Student: A methionine of the target sits amid the site, its greasy side chain within reach of several binder residues. The target is the ATPase component of an ABC-type nitrate/sulfonate/bicarbonate transport system from Fretibacterium, and the binder is a nanobody, numbered sequentially along its chain.

Target: MRDVEVRGLSKSFGGRVLFRRLNLTFRAGEITVLAGENGVGKTTLLRMMLGLERPDSGEISGLPDARSALFQEDRLLPDLSAARNVALGCRRPPPREDVLRALDAVGLRESADVPARELSGGMARRAALVRALMAPGELVLLDEPFSGLDWVNLHRAAAFIRAARAGRTLIAVVHGVDAEAALGGRLLRLEPSGAAEGTG

Starting nanobody: QVQLVESGGGLVQAGGSLRLSCAASGSTSNAFSMGWYRQAPGKQREVVATSILSLITNYADSVKGRFTISRDNDKNTVDLQMNNLKPEDTADYYCRAYVLTSSGDFEEYWGQGTQVTVSS

This is the structural model for those sequences.
Amino acid sequence: MRDVEVRGLSKSFGGRVLFRRLNLTFRAGEITVLAGENGVGKTTLLRMMLGLERPDSGEISGLPDARSALFQEDRLLPDLSAARNVALGCRRPPPREDVLRALDAVGLRESADVPARELSGGMARRAALVRALMAPGELVLLDEPFSGLDWVNLHRAAAFIRAARAGRTLIAVVHGVDAEAALGGRLLRLEPSGAAEGTG
Amino acid sequence: QVQLVESGGGLVQAGGSLRLSCAASGSTSNAFSMGWYRQAPGKQREVVATSILSLITNYADSVKGRFTISRDNDKNTVDLQMNNLKPEDTADYYCRAYVLTSSGDFEEYWGQGTQVTVSS
């Protein structure tokens, strides 16, 4: 996989300028933590990398065909168990024990057969994270993977991401000081009016 | 305490094949992640191939289509089949594992390495 490059990217919504000739580089095979204030466009940029939003001008190059995502919403199928939701994301029907071991890594092994609608917010988030990391894709895009997690589960999720990344390029959109530090990797801060500077 | 032992390295001519094997011992738990790294003289260690459970495999671009990682849960081993070897594949090859502990932490283990030399 090549570096993902954002070149001259511009976007406005209803006259509000979100990006004005934004330039960013996300290094292949690395973890990049994309930080910035709410409303600065982190989720919009991530959606563009998924092909779910189009820029007004500019381009994003280096995107692979196979991409995996964790969205802001957990998007679990509510009638299916945590284990069934994870299994549906896999390339092939997985062995059950492998699904249980993946859930165990985030502390959900004993909740594996609980329907998603009955999971707490933090449990649902961790199940959705496991599904995203166990899905096929050369690029992994995570939108606030630590949202709603207490300190213990935040660090557990961070350890899981590092262990399950498998050398893939990973871009995590985060908010807050603890989340910015949790994964390690390269910190990029997105500034208002679409300018961004690598920090690090 | 987990111990990783690599085998299968050696000297081979360009275009040849080798099969590396890594055996994990000293733990009742299967590794969560197993993979192969390499370090050429004067270069930093780089990822070659990784396997997360039976669910995810990933390869460096330089080895895609030529190398295949596989796991055997019964033997607690991970193998790397290396085909169509090139001189730039010459390196020390290291096995790595992440093992999930009962406390929810991951412990990282490395093997001692096995040398692969590809002559032109």

How does it sit?

Tutor: All structures and binding effects here are computed, with none measured. The nanobody's CDR2 loop surrounds that methionine, Met134, and reaches the target's Asp98. CDR1 and CDR3 lie against helices carrying the target's Arg101, Ala105, Phe160 and Ala163.

Student: What does N30S/L55V/L100R do, with an edit in each loop?

Tutor: It performs about level with the start in silico, so the start stays. Ser30 adds a side-chain hydrogen bond to the target's Arg101, and Arg100 forms a salt bridge with the target's Asp104. Val55, shorter than leucine, keeps the target's Cys90, Asp98 and Met134 but no longer reaches Pro94. Polar gains and lost packing may cancel.

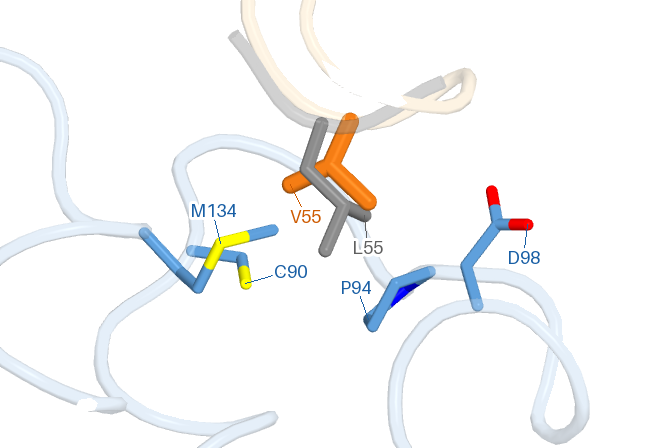
L55V near the target's Cys90, Pro94, Asp98 and Met134, with the old side chain gray, the new one orange and target residues blue. Throughout, dashed lines are the polar contacts of just the one model drawn; a bond that most other predictions lack is treated as absent in the text.

Student: And L55S/I56D, in CDR2?

Tutor: That is predicted to destabilize the complex greatly. Leu55 and Ile56 both rest against the target's Met134, whereas serine and aspartate only graze the target, and the binder's Ile52 loses Met134 too. Small polar groups probably make poor cover for this nonpolar patch.

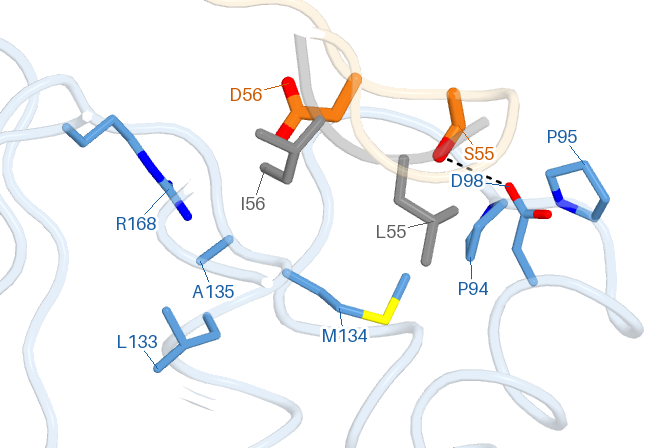
L55S/I56D beside the target's Pro94, Asp98, Met134 and Ala135.

Student: How does A31D/L53D/F106L fare?

Tutor: It underperforms badly in silico. No reliable pose emerges, so only the old contacts offer clues. Leu53 lies against the target's Asp98, Arg101 and Ala102, where an aspartate could be repelled by Asp98. Ala31 bonds to Arg101 through its backbone, and Phe106 covers the target's Ala105, Ala159 and Ala163. Any of the edits could be responsible.

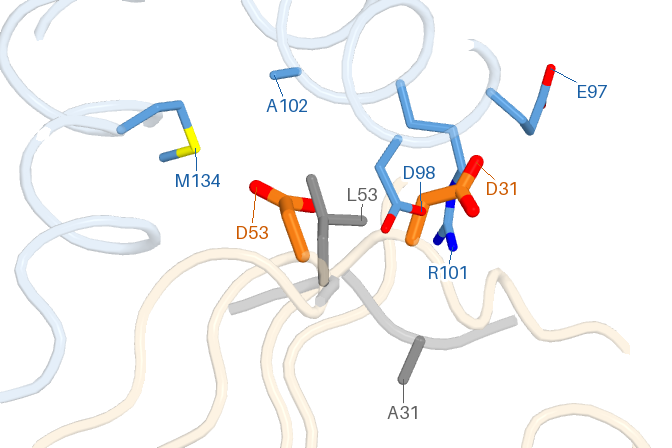
L53D and A31D overlaid on the earlier design's pose, near the target's Asp98, Arg101 and Ala102.

Student: What about F32E/F106Y?

Tutor: Strong destabilization is predicted, again without a dependable pose. In the start, Phe32 of CDR1 sits on the target's Ala105, Phe160, Ala163 and Ala164. That surface offers nothing to offset a glutamate's charge, and the hydroxyl of Tyr106 may also lack a partner.

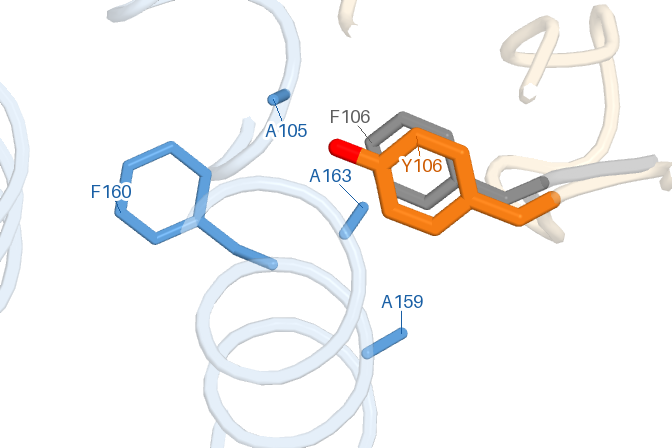
F106Y overlaid on the earlier design's pose, by the target's Ala105, Ala159, Phe160 and Ala163.

Student: Suppose the edits are I52Y/L100T.

Tutor: The variant underperforms by a wide margin in silico and cannot be placed with confidence. Ile52 fits among the target's Met134, Ala164 and Ala166, where a tyrosine ring may be too bulky. Threonine also shortens the side chain that, as Leu100, meets the target's Asp104 and Ala105.

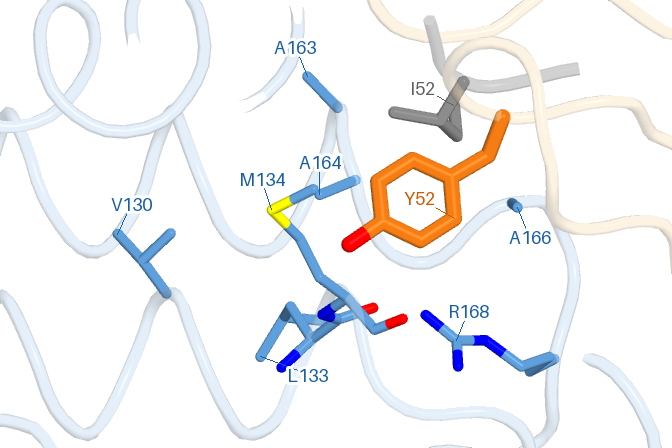
I52Y among the target's Leu133, Met134, Ala164 and Ala166.

Student: Where does F32M/L53Y land?

Tutor: Far below the start, as it is predicted to destabilize the complex severely. Met32 keeps the target's Phe160, Ala163 and Ala164 but loses Ala105, while Tyr53 keeps Asp98 and Arg101 but loses Ala102. The backbone hydrogen bonds from binder residues 30 and 31 to Arg101 also vanish. Shape seems to matter here as well as greasiness.

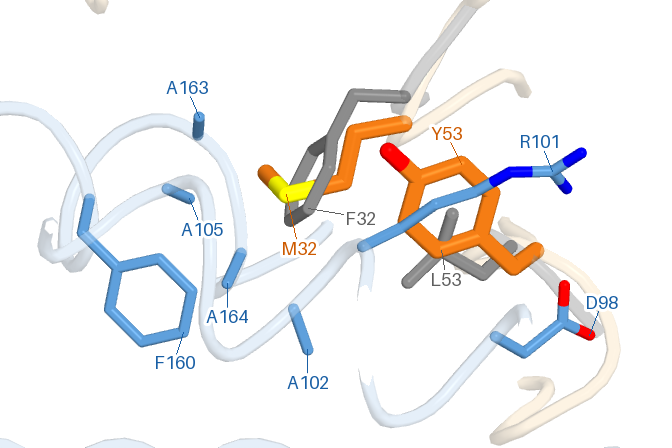
F32M/L53Y with the target's Asp98, Arg101, Ala102, Ala105 and Phe160.

Student: What happens with S54L/L55I?

Tutor: It outperforms the start in silico and becomes the best design so far. Ser54 hydrogen-bonds to the target's Asp98 through both side chain and backbone. Leu54 retains the backbone bond and trades the other for packing against the target's Pro95 and Asp98. Ile55 touches the same residues as the leucine it replaces. The added nonpolar contact is a plausible cause, though neither edit is tested alone.

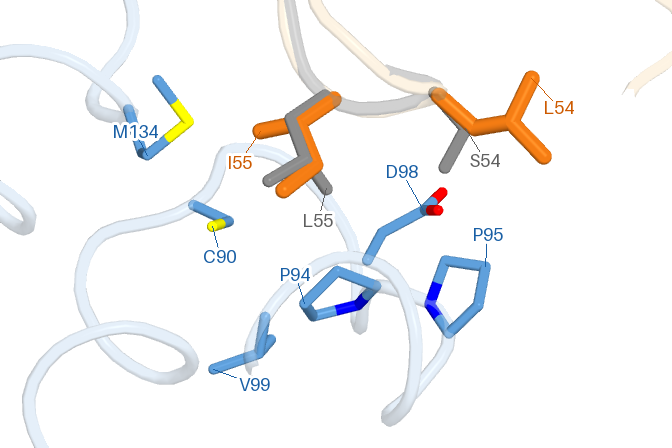
S54L/L55I beside the target's Cys90, Pro94, Pro95, Asp98 and Met134.

Student: And I52V on top of that?

Tutor: This edit is predicted to stabilize the complex further, and it is carried forward. Valine, one carbon smaller, stays on the target's Ala164 and Ala166 while letting go of Met134. The binder's Thr50 hydrogen-bonds to the Ala166 backbone, as it does in the start. Perhaps the trimmed side chain lets the loop settle more comfortably.

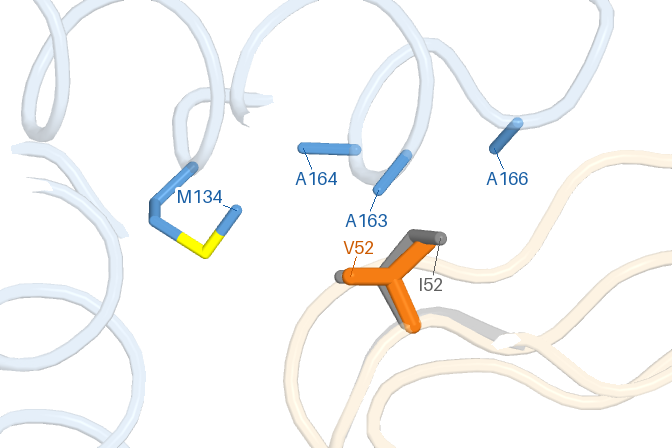
I52V near the target's Met134, Ala163, Ala164 and Ala166.

Student: What comes of L53D/G104V/F106Y?

Tutor: In silico it heavily underperforms the best design so far, with no trustworthy pose. Aspartate again replaces the leucine beside the target's Asp98, and tyrosine again puts a hydroxyl near a nonpolar helix face. The binder's Gly104 only brushes the target's Arg156, and valine there could restrict CDR3. The effects cannot be separated.

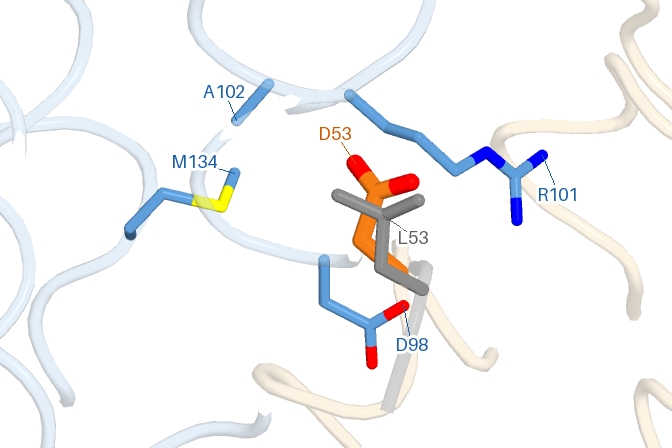
L53D overlaid on the earlier design's pose, near the target's Asp98, Arg101, Ala102 and Met134.

Student: How about A31Y/L54N/I55E?

Tutor: A large destabilization is predicted. Tyr31 preserves the backbone bond to the target's Arg101, although Asn30 loses its own. Asn54 finds no lasting contact where leucine covered the target's Pro95. Glu55 loses the target's Cys90 and brings a negative charge close to Asp98, which probably repels it.

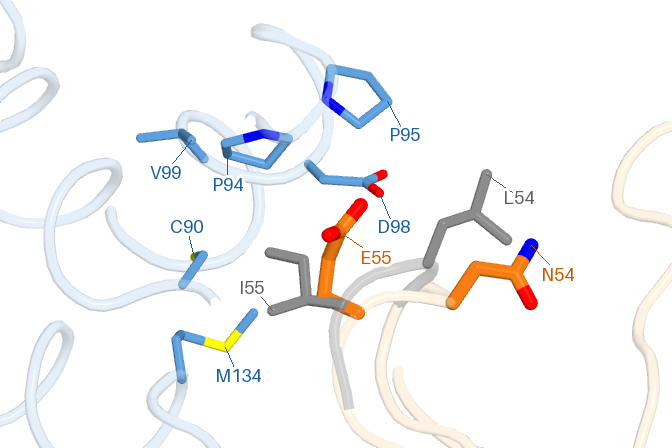
I55E and L54N by the target's Cys90, Pro94, Pro95, Asp98 and Met134.

Student: What is the verdict on V52A/L54I/G104L?

Tutor: It underperforms sharply in silico. Ala52 holds the target's Ala164 but not Ala166. Ile54 keeps the backbone bond to the target's Asp98, yet its side chain, branching closer to the backbone, lacks leucine's packing there and on Pro95. Leu104 does reach the target's Arg156, but that apparently cannot make up for the losses.

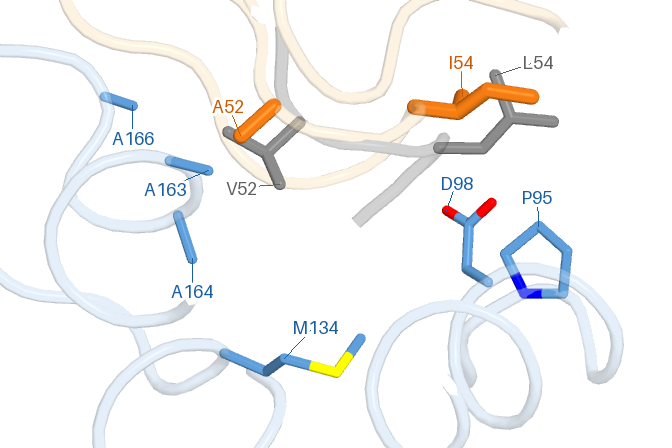
V52A and L54I with the target's Pro95, Asp98, Met134, Ala164 and Ala166.

Student: And F32L/I55L/L100Y?

Tutor: The prediction is that it destabilizes the complex, though less drastically. Leu32 misses the target's Ala102 and Ala105, both touched by the phenylalanine ring, and Leu55 loses the target's Cys90. Tyr100 adds a hydrogen bond to the target's Asp104. As with Arg100, a new polar link there comes with lost packing elsewhere and no overall gain.

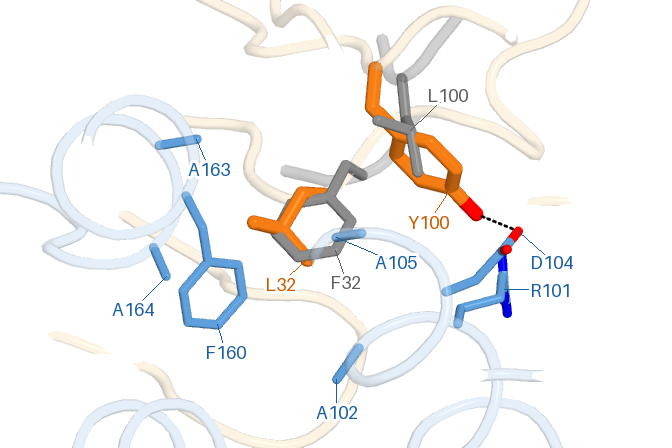
F32L and L100Y near the target's Ala102, Asp104, Ala105 and Phe160.

Student: What does S33V/I56L/Y98L give?

Tutor: A variant that outperforms the best design so far in silico and takes its place. Val33 presses on the target's Ala163, which serine scarcely reached, and the binder's Leu98 keeps tyrosine's contact with that alanine. Leu56 only skims the region around the target's Met134, while Val52 now meets it. Meanwhile Phe32 leaves Ala163 and Ala164, and Thr50 loses its hydrogen bond. Closer packing from Val33 may help, but the contacts do not clearly explain the gain.

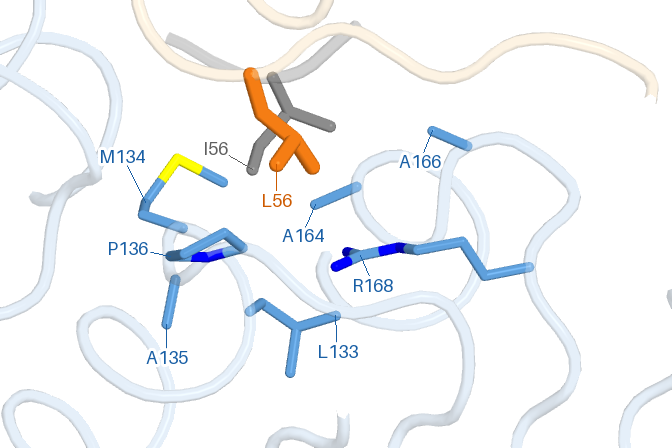
I56L beside the target's Leu133, Met134, Ala135, Pro136 and Arg168.

Student: How does N30E/L56W compare?

Tutor: It is predicted to destabilize the complex substantially. Glu30 keeps asparagine's backbone bond to the target's Arg101 without forming a salt bridge. Trp56 lies against the target's Pro136, Gly137 and Arg168, making firmer contact than leucine does. These contacts leave the drop unexplained, though the large ring or the added charge may carry a cost.

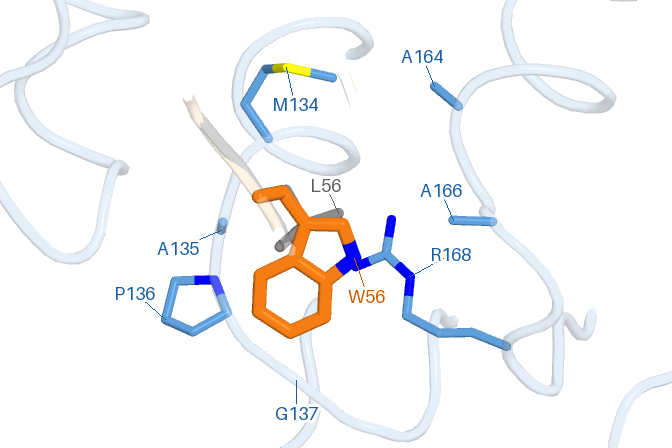
L56W near the target's Met134, Pro136, Gly137 and Arg168.

Student: What about A31L alone?

Tutor: Predicted stability is essentially unchanged, and the edit is not kept. Leu31 makes only glancing contact with the target's Arg101, and the backbone bonds from binder residues 30 and 31 disappear. However, the binder's Arg71 is no longer close to Arg101 either. Relief of that repulsion may offset the loss, or those bonds may contribute little.

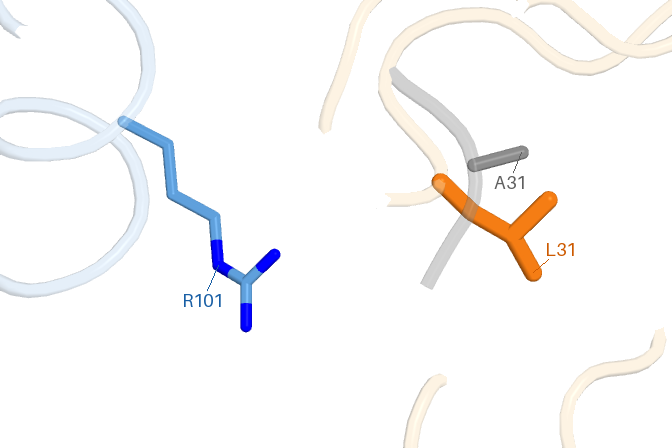
A31L next to the target's Arg101.

Student: And V52A/L53I/L54G?

Tutor: This combination underperforms greatly in silico. Ala52 loses its hold on the target's Met134 and Ala164. Ile53 meets Met134 instead of the target's Asp98, Arg101 and Ala102, and Gly54 gives up both Pro95 and the backbone bond to Asp98. Neighboring Ile55 loses the target's Cys90 and Pro94, suggesting that CDR2 loosens as a unit.

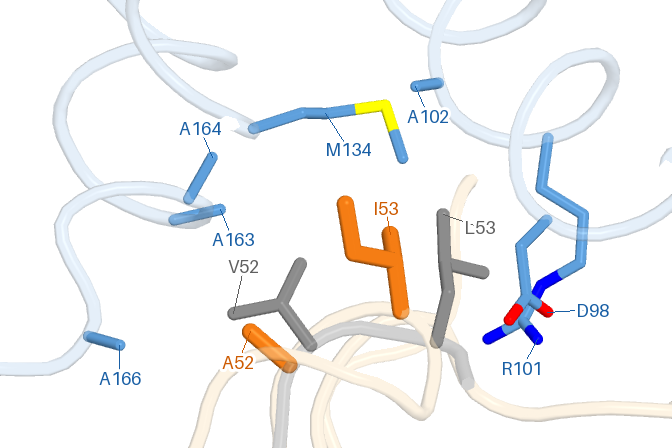
L53I and V52A with the target's Asp98, Arg101, Ala102, Met134 and Ala164.

Student: Which design is best overall?

Tutor: The one carrying S33V/I52V/S54L/L55I/I56L/Y98L. It far outperforms the start in silico, and its interface is predicted with confidence.

Its sequence: QVQLVESGGGLVQAGGSLRLSCAASGSTSNAFVMGWYRQAPGKQREVVATSVLLILTNYADSVKGRFTISRDNDKNTVDLQMNNLKPEDTADYYCRALVLTSSGDFEEYWGQGTQVTVSS

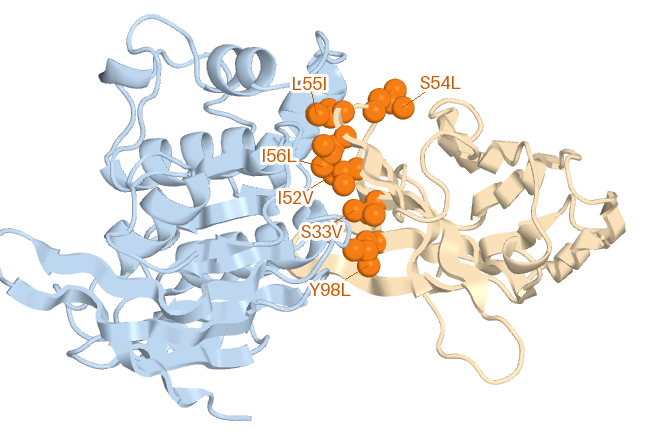
The whole final complex, with the target pale blue, the binder pale orange and side chains that differ from the start as orange spheres.

Student: So what does this target want from a binder?

Tutor: The predictions favor well-fitted nonpolar side chains in two patches. In CDR2, that means valine at 52 against the target's Met134 and Ala164, leucine at 53 along Asp98, Arg101 and Ala102, leucine at 54 on Pro95 with a backbone bond to Asp98, and isoleucine at 55 by Cys90, Pro94 and Met134. Across the target's alanine-rich helices and Phe160, they favor phenylalanines at binder positions 32 and 106, supported by Val33, Leu98 and Leu100. The binder's Asn58 and Lys64 supply polar links to the target's Ala166 backbone and Glu138, although their value is untested.

The predictions disfavor variants with acidic residues at binder positions 32, 53, 55 or 56, tyrosine or alanine at 52, or tryptophan at 56. Those edits all come in combinations, so the individual blame is inferred. Only I52V shows a gain on its own, a reminder that a slightly smaller side chain can be the better predicted fit.